Mutating a nanobody against a bacterial ATPase

The target is an ATPase from Gammaproteobacteria, possibly a single domain of it. The binding site spans several helices and the loop and strand residues beside them.

Target sequence: MDLTNEERVALTRAVIRMLDSWGAQNSDQVRILCLPDGTPARRINRFRDMNEALPDEPRVNESVEHILGIADALRTTFPANPQMAPIWMHRRNKHLRRRTPLSCMIEDGLSGMVRVRTHLDCAFAWDSSGSSTHA

Starting nanobody, 119 residues: EVQLVESGGGVVQPGGSLRLSCAASGSLSSFNLLYWYRQAAGIERELIATITNGGVTNYVDSVKGRFTISRDNSENTMYLQMNSLRAEDTGLYYCAAAEHSGGGTEEYWGQGTLVTVSS

Residues are numbered sequentially along each chain, not by an antibody scheme. Every structure and outcome here reflects how a prediction model sees the interface, and none comes from an experiment.

At the start, the binder's CDR1 loop lies against target G23, P86, I87 and H90. CDR2 covers target D20, S21, G23, Q25, P82 and Q83, while CDR3 reaches target H90, R91, S103 and E107. Framework residues Y37, L47 and V60 also take part. Each mutant is made from the best binder so far, the parent, and compared with it.

What happens with L33→H/G54→N/N58→H/H100→N?

Result: Predicted binding is far weaker, and the parent stays. The model cannot place this mutant reliably. Binder L33 normally rests on target P86, I87 and H90, a largely nonpolar patch that histidine may suit poorly, but any of the four mutations could be responsible.

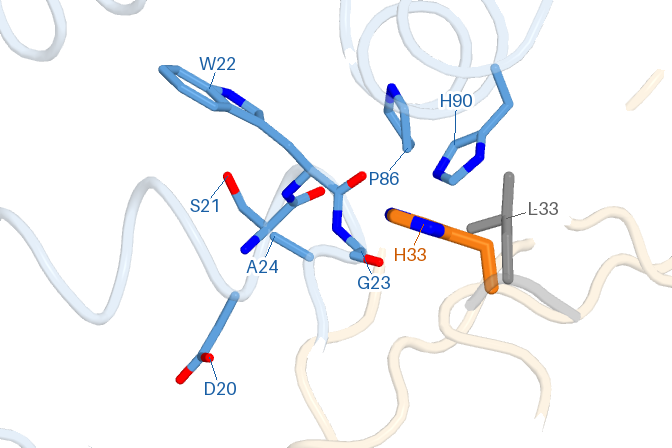
L33→H laid onto the parent's pose, with the old side chain gray, the new one orange, and target residues, including P86 and H90, blue. In every panel, a dashed line is a polar contact in that particular model; the text counts only contacts that most of the models share.

What does G54→R do in CDR2?

Result: The mutant ranks better and becomes the parent. Glycine only grazes target D20, whereas arginine lies against both D20 and R48, and binder T50 gains contact with target I87. Added contact beside the acidic D20 probably outweighs repulsion from the positive R48.

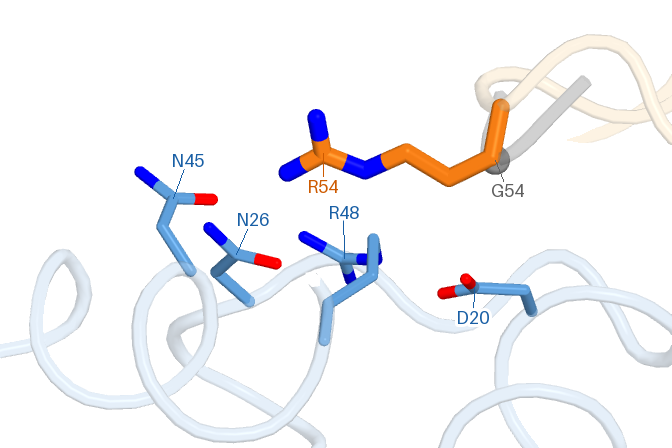
G54→R with target D20, N26, N45 and R48.

How does H100→W fare in CDR3?

Result: It is strongly disfavored by the calculation and is dropped. Histidine sits against target S103 and I106, while tryptophan leaves no dependable pose. Its fused rings may be too bulky for that spot.

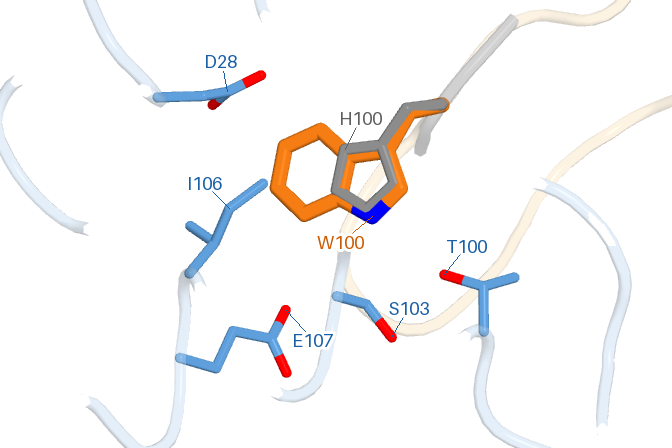
H100→W with target D28, S103, I106 and E107.

What about V56→A in CDR2?

Result: Computed binding goes down sharply, so valine stays. It rests on target D20 and S21, and with alanine the binder's placement becomes uncertain. Removing two methyl groups plausibly costs a snug fit.

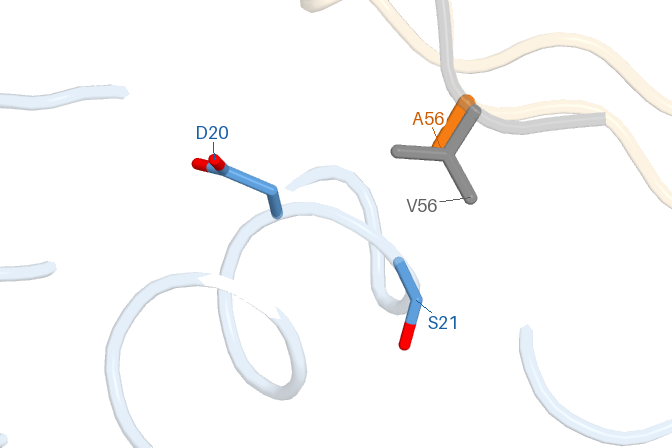
V56→A with target D20 and S21.

And V56→T?

Result: This mutant ranks far worse, with no reliable pose, and is set aside. Threonine keeps valine's branched shape but trades a methyl for a hydroxyl, suggesting that this parent prefers a nonpolar surface against target D20 and S21.

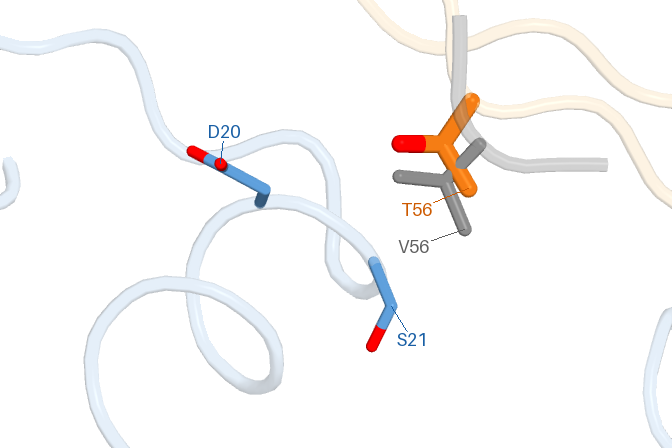
V56→T beside target D20 and S21.

What follows from N32→L in CDR1?

Result: The mutant is much less likely to bind, by the model, and is not kept. Asparagine hydrogen-bonds to the backbone of target G23 and touches target H90. Leucine's side chain cannot make that bond, which may be why no convincing complex emerges.

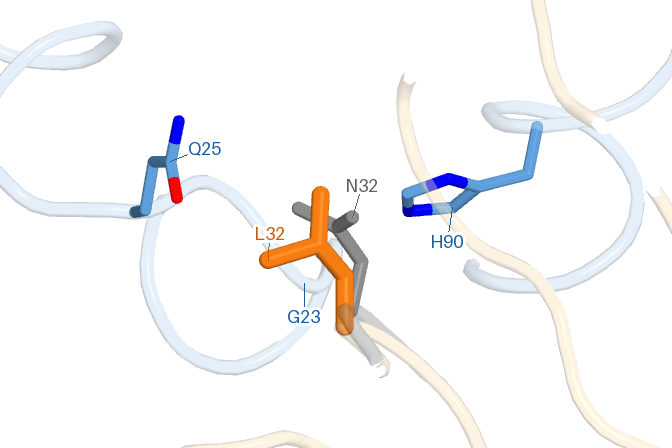
N32→L with target G23, Q25 and H90.

How does R54→Q/V56→T/N58→P/G103→S compare?

Result: Predicted binding is weaker, and the parent stands. Binder Q54 exchanges contact with target R48 for a hydrogen bond to target N26, and binder P58 still meets target P82 and Q83. Binder T56 loses target D20, and binder S103 loses the backbone hydrogen bond to target E107. These losses may matter, though their effects cannot be separated. Notice that V56→T, which abolishes a reliable pose alone, allows one in this company.

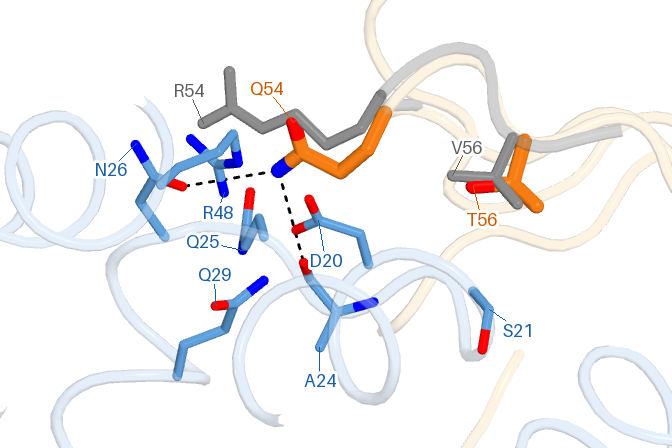
R54→Q/V56→T with target D20, S21, N26 and R48.

What would you expect of N32→T/R54→Y/N58→S/H100→T?

Result: Computed binding falls steeply, and none of these is retained. All four positions touch the target in the parent, and the mutant has no trustworthy pose. Disturbing the bond from binder N32 to target G23 is one possible cause.

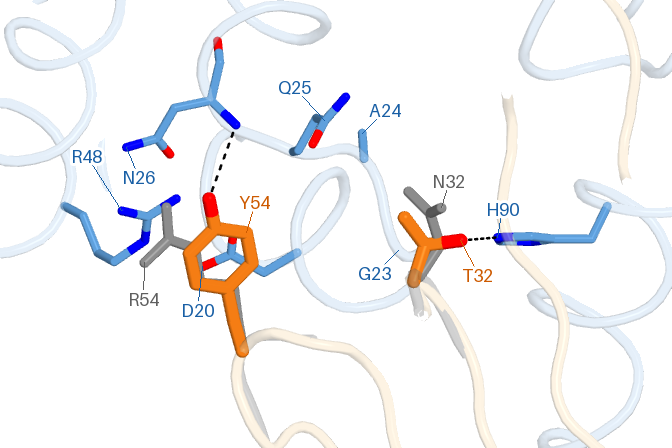
R54→Y/N32→T with target D20, G23, R48 and H90.

What does F31→I do in CDR1?

Result: It is favored by the calculation and is carried forward. Phenylalanine makes no lasting target contact, and isoleucine merely brushes target Q25, but binder N53 gains a hydrogen bond to Q25. The benefit may be indirect, with the smaller side chain letting neighboring loops settle.

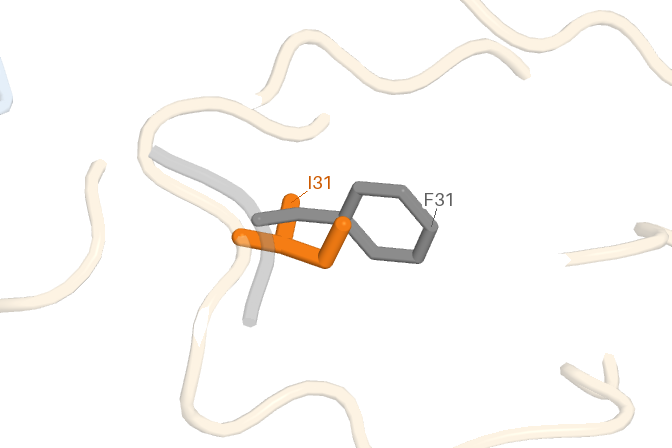
F31→I, with no target residue near enough to draw.

What happens with N53→S in CDR2?

Result: Predicted binding is much weaker, so asparagine remains. It lies against target G23 and hydrogen-bonds to target Q25, whereas serine only skims G23, A24 and Q25. Serine is polar too, but probably too short to make the bond.

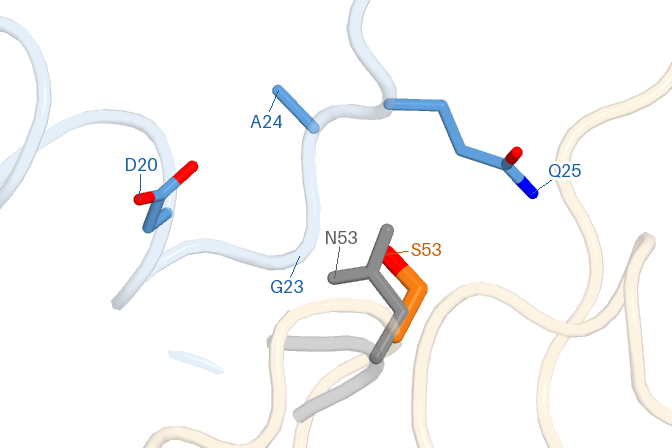
N53→S with target G23, A24 and Q25.

How does N58→F fare?

Result: It ranks worse, and the parent is unchanged. Phenylalanine keeps asparagine's contacts with target P82 and Q83 and adds S21 and P86. Binder T50 gains a hydrogen bond to the backbone of target Q83 but leaves target I87. These contacts do not readily explain the decline.

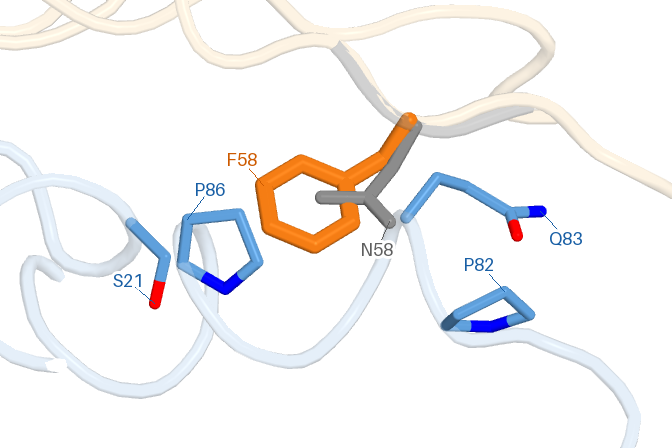
N58→F with target S21, P82, Q83 and P86.

What about H100→Y?

Result: Computed binding goes up, giving a new parent. Tyrosine keeps histidine's contacts with target S103 and I106, reaches target D28 and hydrogen-bonds to target E107, although binder G103 loses its backbone bond to target S103. A single ring tipped with a hydroxyl seems to fit where tryptophan does not.

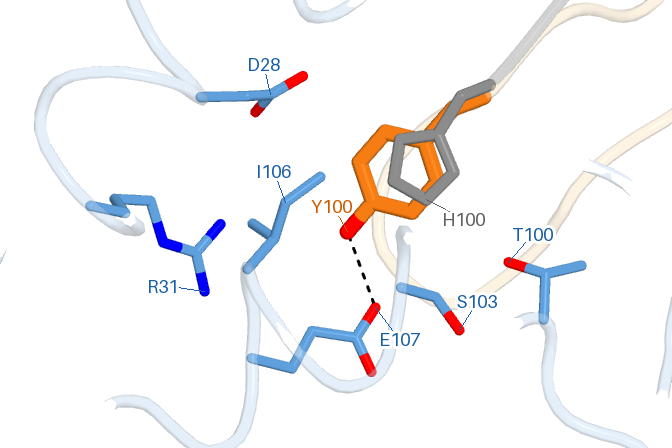
H100→Y with target D28, S103, I106 and E107.

Where does T52→S/R54→N/E99→Q/T105→S land?

Result: It ranks about the same, so the parent stays. Binder S52 preserves the hydrogen bond to the backbone of target D20 but loses target G23. Binder N54 leaves target R48 and hydrogen-bonds to D20, while binder position 99 still has no steady contact. Binder residue 105 moves from target T100 to a hydrogen bond with target H90. Gains and losses may cancel.

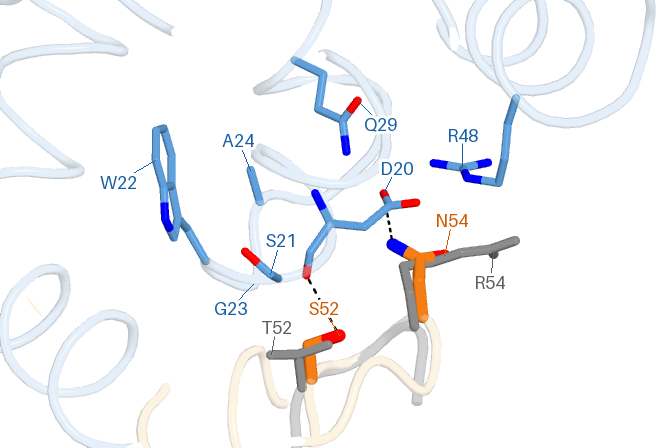
T52→S/R54→N with target D20, S21, G23 and R48.

What comes of N58→F/S101→R/G102→R/T105→S?

Result: Predicted binding is stronger, and all four mutations enter the parent. Binder F58 again spreads over target S21, P82, Q83 and P86, while binder S105 makes only glancing contacts. Both arginines just brush target E107, so charge attraction may help. Binder T50 and N53 gain hydrogen bonds to target Q83 and A24 respectively, as framework Y37 and L47 lose theirs to target R91 and Q83. No single mutation can take the credit, particularly as N58→F alone ranks worse in an earlier parent.

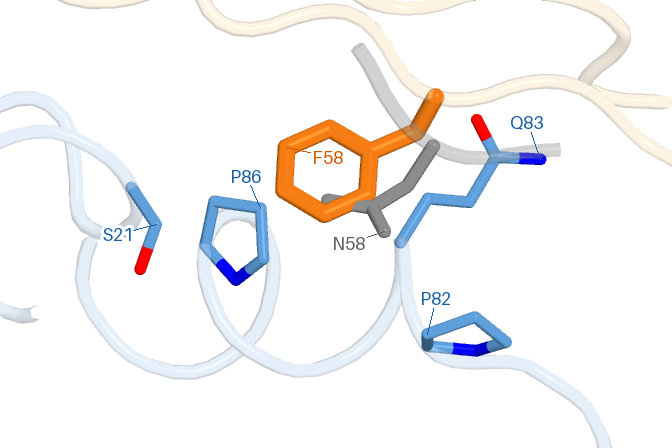
N58→F among target S21, P82, Q83 and P86.

What does I31→L do?

Result: Computed binding is essentially unchanged, and isoleucine stays. Both side chains only graze target Q25, which may make them interchangeable. Binder L47 regains its backbone hydrogen bond to target Q83 without evident benefit.

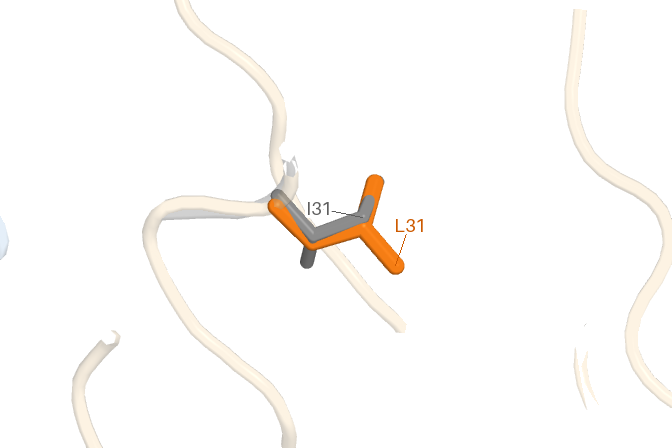
I31→L, with no target residue within drawing range.

And G104→T in CDR3?

Result: The mutant is less likely to bind, by the model, and is not adopted. Glycine lightly touches target R92, T100 and S103, whereas threonine holds no steady contact. Despite new hydrogen bonds to target R91 and R92 elsewhere, binder G103 loses its backbone bonds to target S103 and E107. Glycine probably permits a loop shape that branched threonine resists.

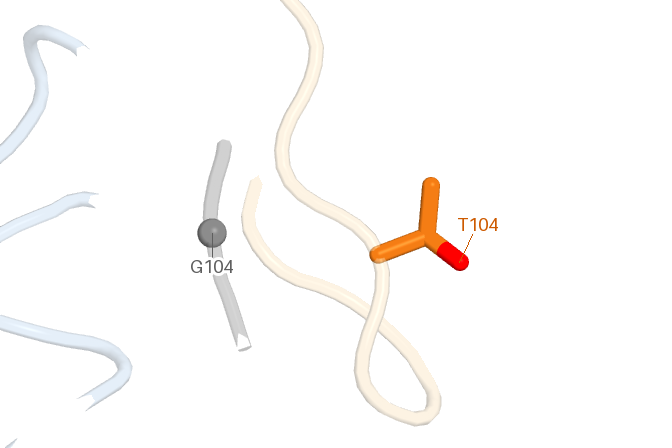
G104→T, with the parent laid onto the new pose and no target residue near enough to draw.

The best design is therefore F31→I/G54→R/N58→F/H100→Y/S101→R/G102→R/T105→S. It ranks far better than the start, and its interface is confidently predicted.

Final sequence: EVQLVESGGGVVQPGGSLRLSCAASGSLSSINLLYWYRQAAGIERELIATITNRGVTFYVDSVKGRFTISRDNSENTMYLQMNSLRAEDTGLYYCAAAEYRRGGSEEYWGQGTLVTVSS

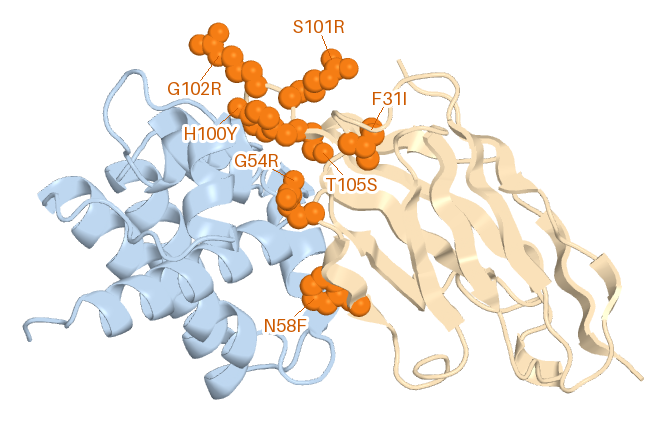
The whole final complex, with the target pale blue, the binder pale orange and side chains that differ from the start as orange spheres.

So what does this target want? Along target D20 to Q25, the predictions favor hydrogen-bonding asparagines at binder positions 32 and 53, a nonpolar valine at 56, and a side chain at 54 that reaches D20, such as arginine. Nearby, at binder position 31, they prefer isoleucine or leucine to phenylalanine. Binder L33, Y35, L47 and F58 cover the patch around target Q83, P86 and I87, although the first three are never mutated alone and F58 is favored only in combination.

Near target S103, I106 and E107, the predictions favor tyrosine at binder position 100 and glycine at 104, with the backbone of binder G103 free to hydrogen-bond. They disfavor leucine at binder position 32, serine at 53, alanine or threonine at 56, tryptophan at 100 and threonine at 104.